# Mutations in a minibinder against a Psychromonas META domain-containing protein

The binder covered a surface of the META domain-containing protein formed by several strands and an adjoining loop. There, aromatic and small side chains lay between positively charged lysines and an arginine.

Target sequence: MKFIKPILLIFSALSLGACSADMIQNSKIENKAVELSQIQQQWILVSVDKQLIPANIRSKLTISAGAKATGTLGCNHFFGAIKLQNNKFKIDKIASTRKMCTGQGNEIEMIVSTVLGNWSELLVNTDKLTLIGQIHRLEYKITP

Starting binder, 64 residues: HLNLKSKEDVIRALRLIRKGAIETGDPDIAEVIEGFIIDILERSPNFDDMVERARKAYEFVFGN

The two are predicted to dock like this:
Amino acid sequence: MKFIKPILLIFSALSLGACSADMIQNSKIENKAVELSQIQQQWILVSVDKQLIPANIRSKLTISAGAKATGTLGCNHFFGAIKLQNNKFKIDKIASTRKMCTGQGNEIEMIVSTVLGNWSELLVNTDKLTLIGQIHRLEYKITP
Amino acid sequence: HLNLKSKEDVIRALRLIRKGAIETGDPDIAEVIEGFIIDILERSPNFDDMVERARKAYEFVFGN
Repeated sequence: MKFIKPILLIFSALSLGACSADMIQNSKIENKAVELSQIQQQWILVSVDKQLIPANIRSKLTISAGAKATGTLGCNHFFGAIKLQNNKFKIDKIASTRKMCTGQGNEIEMIVSTVLGNWSELLVNTDKLTLIGQIHRLEYKITP
Repeated sequence: HLNLKSKEDVIRALRLIRKGAIETGDPDIAEVIEGFIIDILERSPNFDDMVERARKAYEFVFGN
């Protein structure tokens, strides 16, 4: 009967191969896209195209469970459904109030509506959320 | 669920949906729905637009 040496050699080789495969899989897992749960909080707009917005304009984006977005665009309240795919972000089915904003509020409203309502690149660091649209860039901070 | 045949039906539906929205605890949803009610009462926008606003609000508040 041929029991003896071949089994032990095969076992040792399999152990080494398994370790290598695990390391490769772990590296690939670390490159995952941002998950919606990682950004579920209240965000306040601080800049458009790297320029600080006027202090009297309060543009808010609240991200909550169920892929729900709510807040204010420039001066109008809104709600909508979030789509987040491979760090691309969009709010679908936006519904909002339709009042005329004052001062720079109308310009901020139009820019925010355009960026949120279309696909943008999402970047998230520590306490900063950036949306990079086709023409405009929005920067948000966690609401204090 | 929404069988809306008149402006009055739309307003009634929006008031019920607003009540449901208040129960979620997010004031922005209720503010949007209140804004729709005010706009419809003051300006009577196109009826299809009224219905679409009510449908969006319903799906957001009560949808899966």

The binder met this surface mainly through its second and third helices. All structures and outcomes described here were computed, and none was measured. Each mutant was made from, and compared with, the best design so far.

## F60W

Binder F60, in helix 3, lay against target K68, T70, F79 and G80, and its backbone hydrogen-bonded to K68. Applied to the starting design, F60W was predicted to strongly disfavor binding and was dropped. Tryptophan kept those contacts, but the binder shifted and its D26 left target T70, suggesting that the larger ring did not fit the original arrangement.

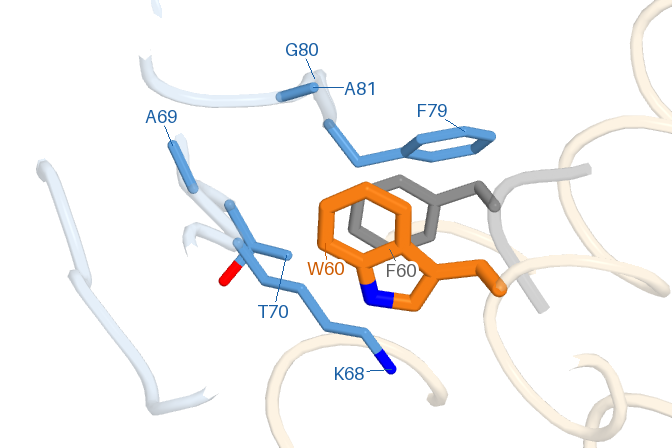
F60W, with the old side chain gray, the new one orange, and target residues including K68, T70 and F79 blue. Throughout, dashed lines are the polar contacts of just the one model drawn; the description keeps to bonds found in a majority of the models.

## D26Y

Binder D26, in a loop, hydrogen-bonded to target T70. What D26Y produced was much weaker predicted binding, and it was discarded. Tyrosine only grazed target K68, while binder D28 lost target K60, G71 and H77. The bulky ring probably disrupted this polar cluster.

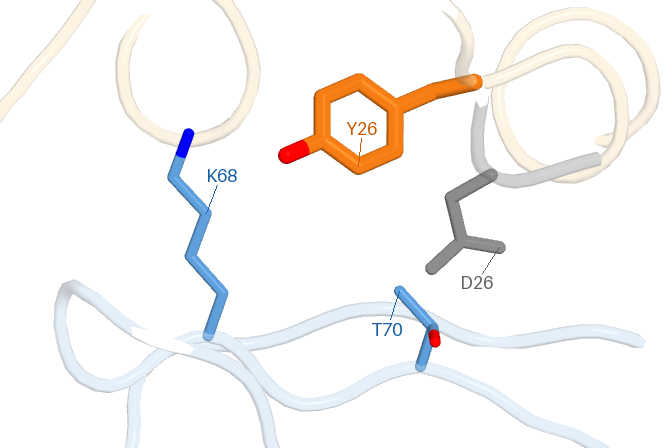
D26Y beside target K68 and T70.

## D28E

Binder D28, in helix 2, formed a salt bridge with target K60, touched G71 and hydrogen-bonded to H77. With D28E installed, the binder was predicted to be far inferior, so aspartate stayed. Glutamate kept the bridge but bonded to target T70, which binder D26 lost. Its extra length may have displaced that neighbor.

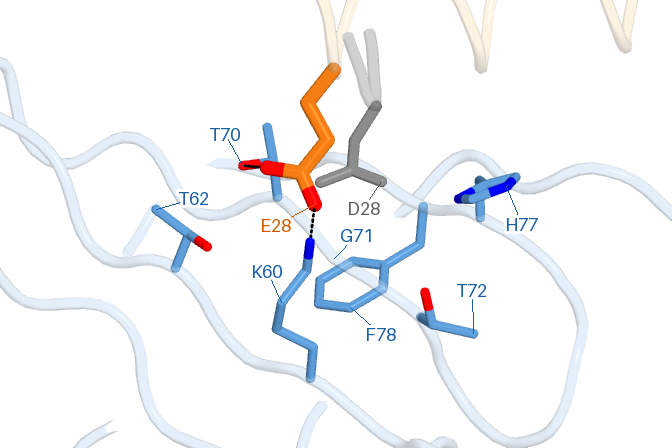
D28E with target K60, T70, G71 and H77.

## V32T

Binder V32, in helix 2, nestled among target H77, F78, F79, A95 and S96. V32T disfavored binding in the prediction and was not kept. Threonine retained only H77 and F79 of these, and its hydroxyl likely suited the largely nonpolar patch less well than a methyl group.

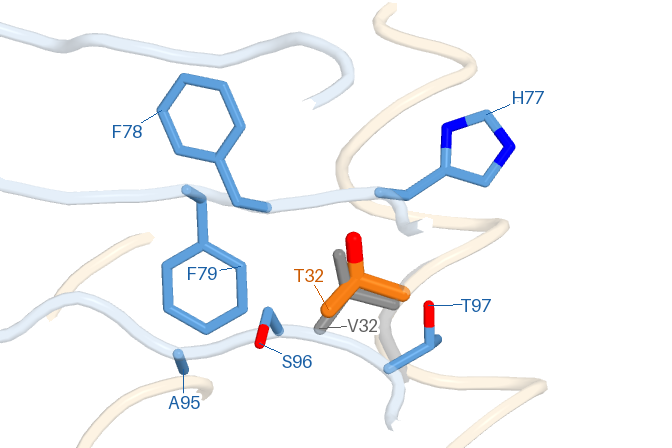
V32T among target H77, F78, F79, A95 and S96.

## G35E

Binder G35, in helix 2, scarcely reached target T97. G35E produced tighter predicted binding and was carried forward. Glutamate rested on target H77, and the binder shifted, pairing its D26 with target K68 while its D28 moved from target K60 to T70. The gain may have come from the added contact, the repositioning or both.

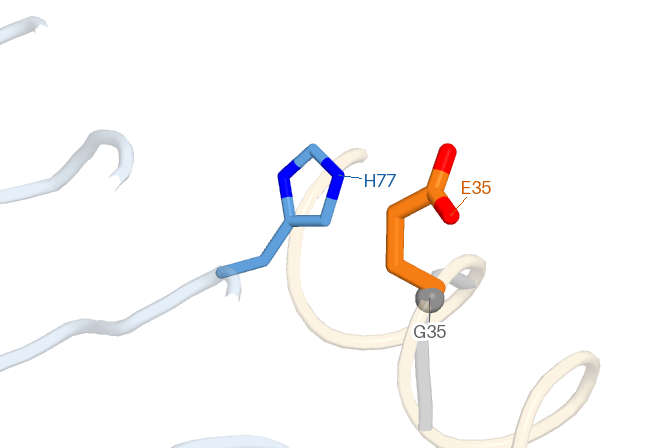
G35E near target H77, with the old binder laid onto the new pose.

## D39S

Binder D39, in helix 2, touched target T97. With D39S installed, the modelled binder was much poorer, and the mutation was dropped. Serine found no lasting contact, the binder moved, and its E35 and D26 lost target H77 and K68, respectively. Aspartate may have helped hold the helix in place.

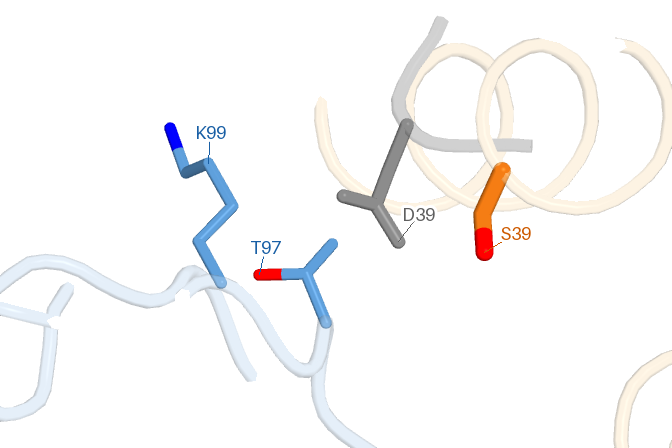
D39S near target T97 and K99.

## R43I

Binder R43, in helix 2, lay against target K99. Applied to the best design so far, R43I was predicted to disfavor binding and was set aside. Isoleucine still touched K99, but binder E52 lost its salt bridge to target R98, so the cost may have been indirect.

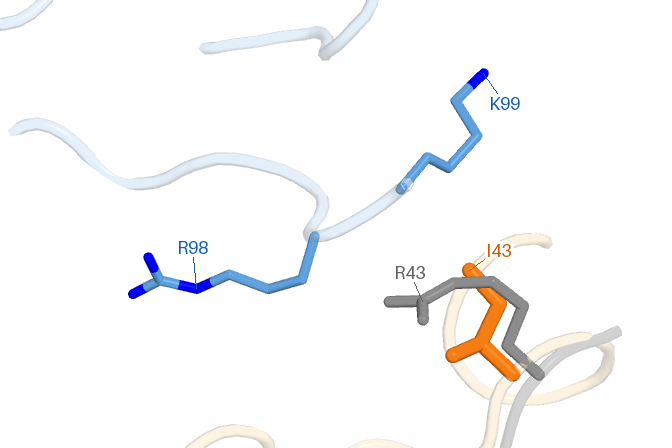
R43I beside target R98 and K99.

## E35S

Binder E35 rested on target H77. What E35S produced was weaker computed binding, so glutamate stayed. Serine also reached H77, but binder I29 lost target T70 and binder F60 lost target A81. Merely touching the histidine seemed insufficient; glutamate's length or charge may have mattered.

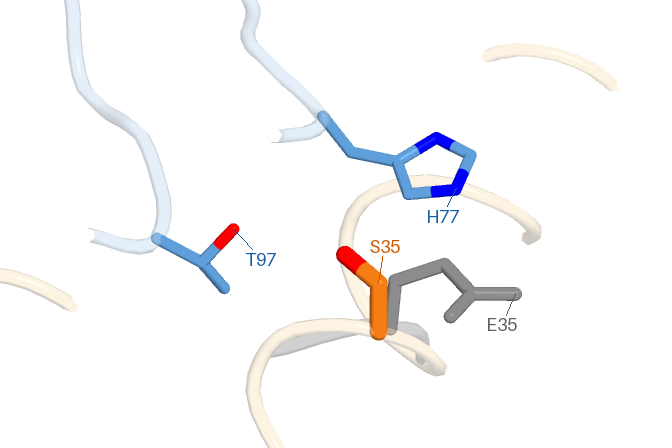
E35S with target H77 and T97.

## K56Y

Binder K56, in helix 3, touched target A95 and hydrogen-bonded to the I94 backbone. With K56Y installed, the binder was predicted to be about equivalent, and lysine was retained. Tyrosine lay against target F79 and K93 and bonded to the K93 backbone. The binder shifted, and contacts gained and lost elsewhere may have balanced out.

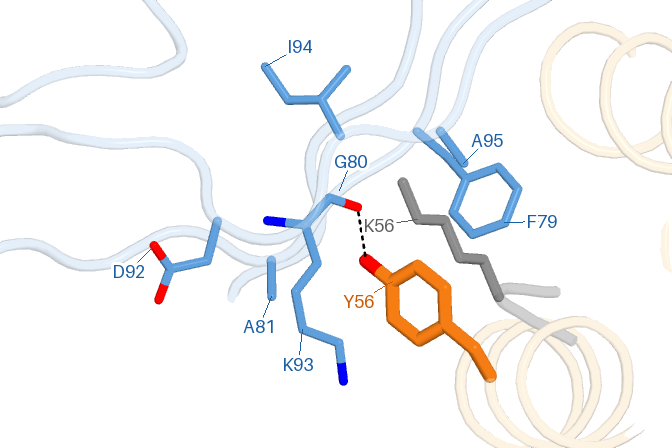
K56Y among target F79, K93, I94 and A95.

## F60R

Binder F60 now contacted target K68, F79, G80 and A81. F60R strongly disfavored predicted binding and was discarded. Arginine bonded to the target A67 backbone and kept K68 and F79, but lost G80 and A81. A flexible cation beside a lysine was probably a poor substitute for the ring.

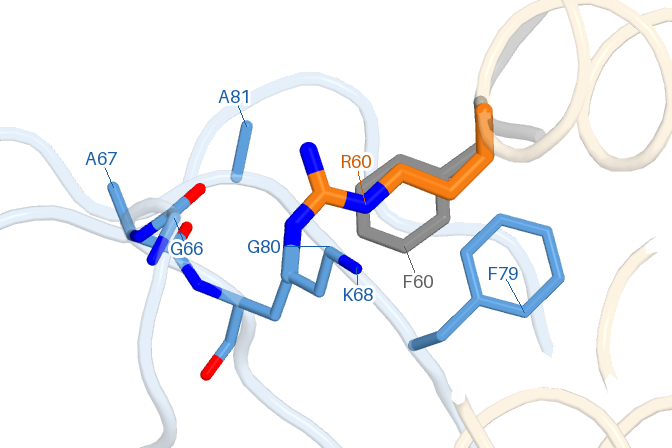
F60R with target A67, K68, F79, G80 and A81.

## D28T

Binder D28 at this stage touched only target T70. D28T produced tighter modelled binding and was carried forward alongside G35E. Threonine merely brushed target T62 and T70, but binder I33 gained target F79, binder F36 gained target F78, and binder D39 bonded to the target R98 backbone. A short, neutral residue may have let helix 2 settle better.

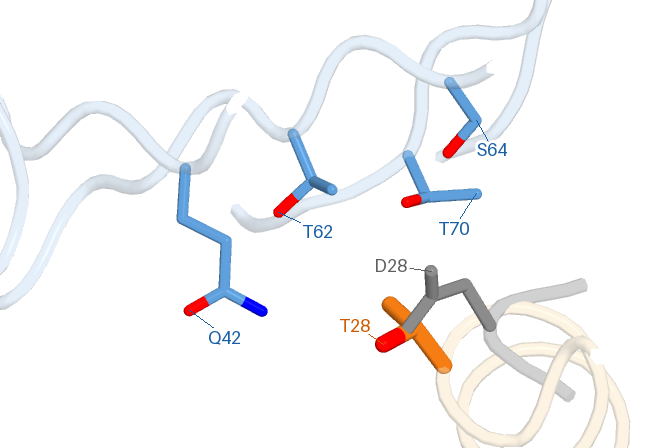
D28T near target Q42, T62, S64 and T70.

## R43Y

Binder R43 still leaned on target K99. With R43Y installed, predicted binding was essentially unchanged, and arginine stayed. Tyrosine made the same contact, suggesting that a far-reaching side chain could serve here without a positive charge.

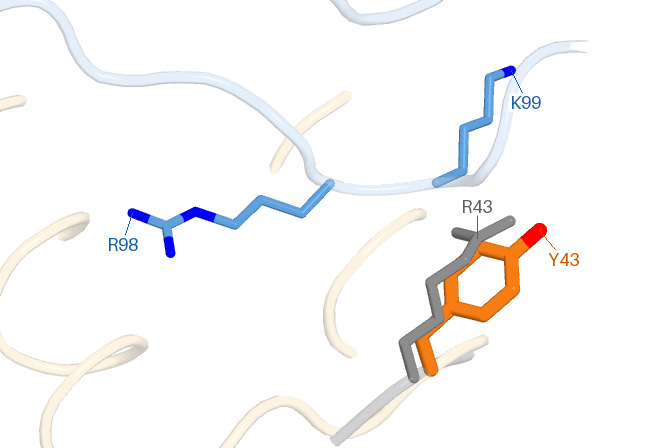
R43Y beside target R98 and K99.

## V32H

Binder V32 now sat against target T70 and F79. Applied to the best design so far, V32H was predicted to greatly disfavor binding and was dropped. Histidine touched target T70, G71 and H77 and hydrogen-bonded to H77, but lost F79. The polar bond apparently could not replace valine's nonpolar fit.

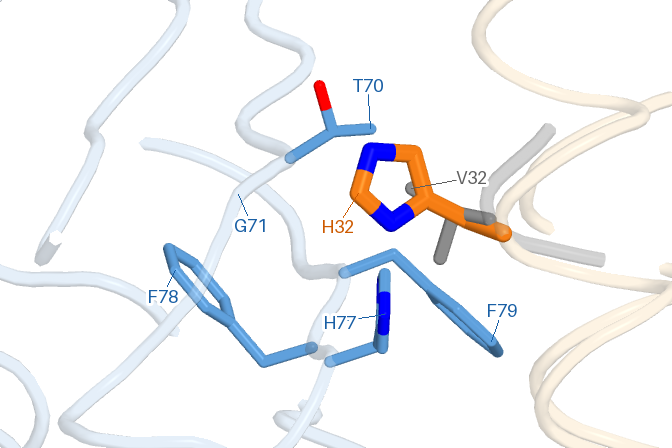
V32H among target T70, G71, H77 and F79.

## F36Y

Binder F36, in helix 2, spanned target H77, F78, F79, A95, S96 and T97. What F36Y produced was tighter predicted binding, and it joined G35E and D28T. Tyrosine touched only F79, A95 and S96, so its own contacts did not explain the gain. Elsewhere, binder D26 bonded to target S64 and binder R43 reached target R98, which may have contributed.

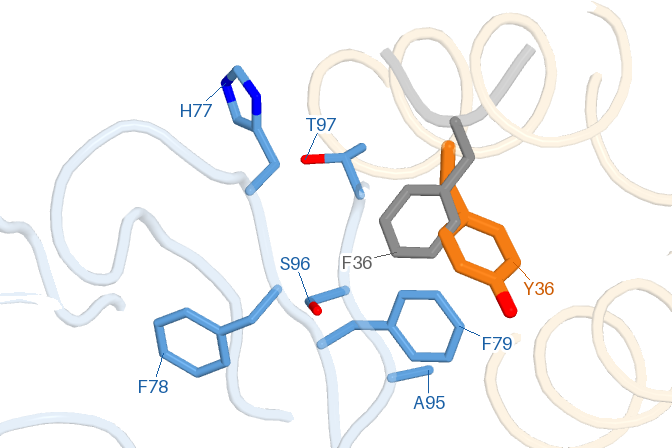
F36Y with target H77, F79, A95, S96 and T97.

## Y36T

Binder Y36 covered target F79, A95 and S96. With Y36T installed, the binder was computed to be far inferior, so tyrosine stayed. Threonine only skimmed target S96 and was probably too small to cover the patch as either aromatic ring had.

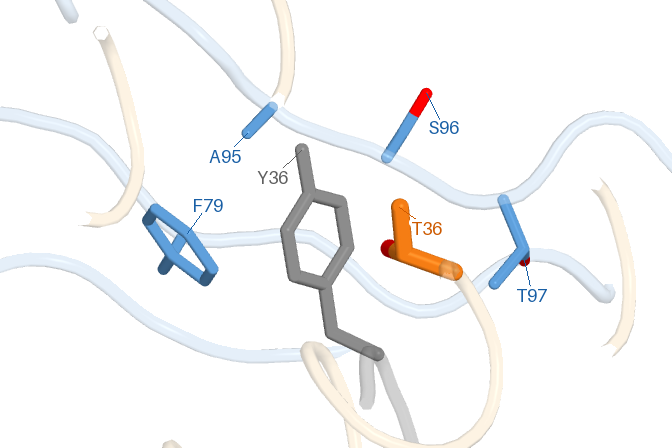
Y36T near target F79, A95, S96 and T97.

## F60A

Binder F60 again lay against target K68, T70, F79 and G80, with its backbone bonded to K68. F60A sharply disfavored modelled binding and was discarded. Alanine kept the backbone bond and touched F79, but the other packing vanished and the binder shifted. The ring likely anchored this end of helix 3.

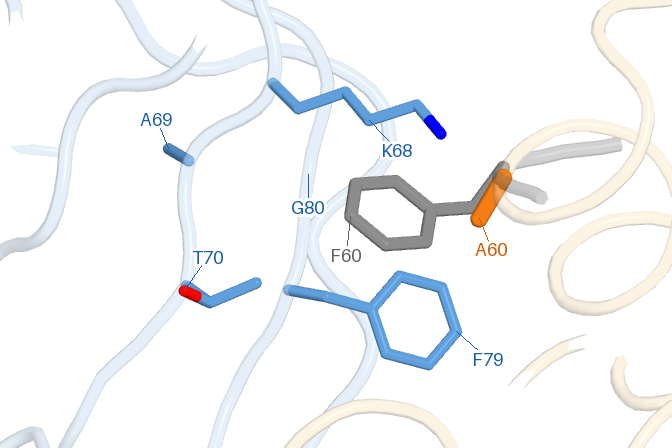
F60A with target K68, T70, F79 and G80.

## F60M

Binder F60 occupied the same site between target K68, T70, F79 and G80. F60M produced much weaker predicted binding and was not kept. Methionine reached target K68, F79, G80 and A81 but lost T70 and the backbone bond. Hydrophobicity alone seemed insufficient without phenylalanine's size and flat shape.

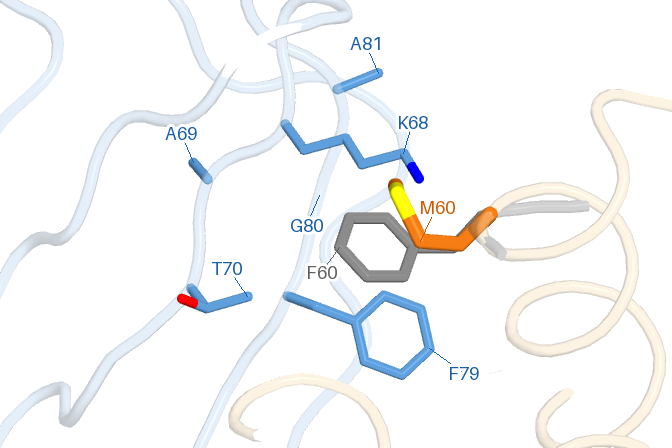
F60M among target K68, T70, F79, G80 and A81.

## D49S

Binder D49, in helix 3, formed a salt bridge with target R98. With D49S installed, the binder was predicted to be far inferior, and aspartate was retained. Serine hardly reached R98, and the lost charge pairing was the likely cause.

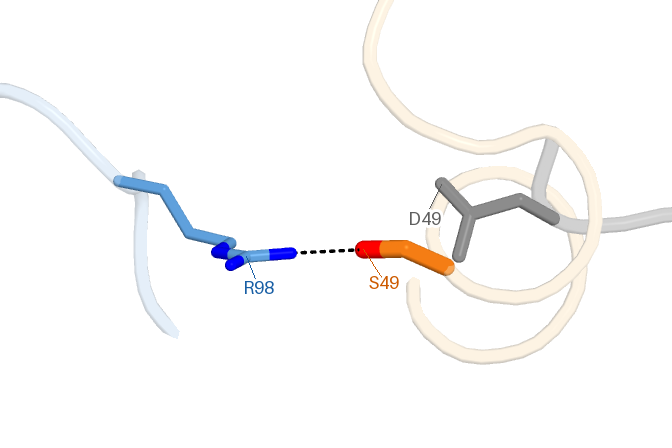
D49S beside target R98.

## G35E, D28T and F36Y together

The best design overall carried G35E, D28T and F36Y. It was predicted to bind far better than the starting design, with a confidently modelled interface.

Final sequence: HLNLKSKEDVIRALRLIRKGAIETGDPTIAEVIEEYIIDILERSPNFDDMVERARKAYEFVFGN

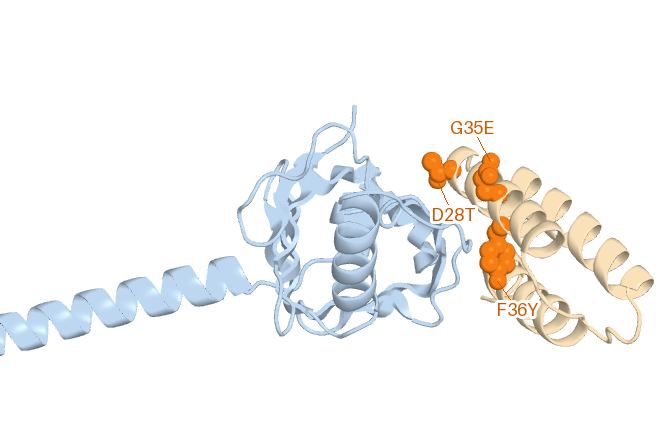
The whole final complex, with the target pale blue, the binder pale orange and the side chains changed by D28T, G35E and F36Y as orange spheres.

The predictions favored a binder that surrounded target F79 with closely fitted nonpolar groups. Binder position 60 called for phenylalanine, as larger, smaller, flexible and charged replacements all fared much worse. Position 32 favored valine over polar threonine or histidine. Position 36 favored an aromatic ring over target F79, A95 and S96, with tyrosine ahead of phenylalanine.

Around this core, the predictions favored acidic residues at particular binder positions: D49 paired with target R98, D39 beside target T97, E35 against target H77, and D26 in the loop near target S64. Acid was not preferred everywhere, since position 28 did better with threonine once G35E was present. Positions 43 and 56 were more tolerant, each accepting tyrosine without gain. The modelled outcomes argued against serine at 35, 39 or 49, a bulky ring at 26, a longer acid at 28 and isoleucine at 43.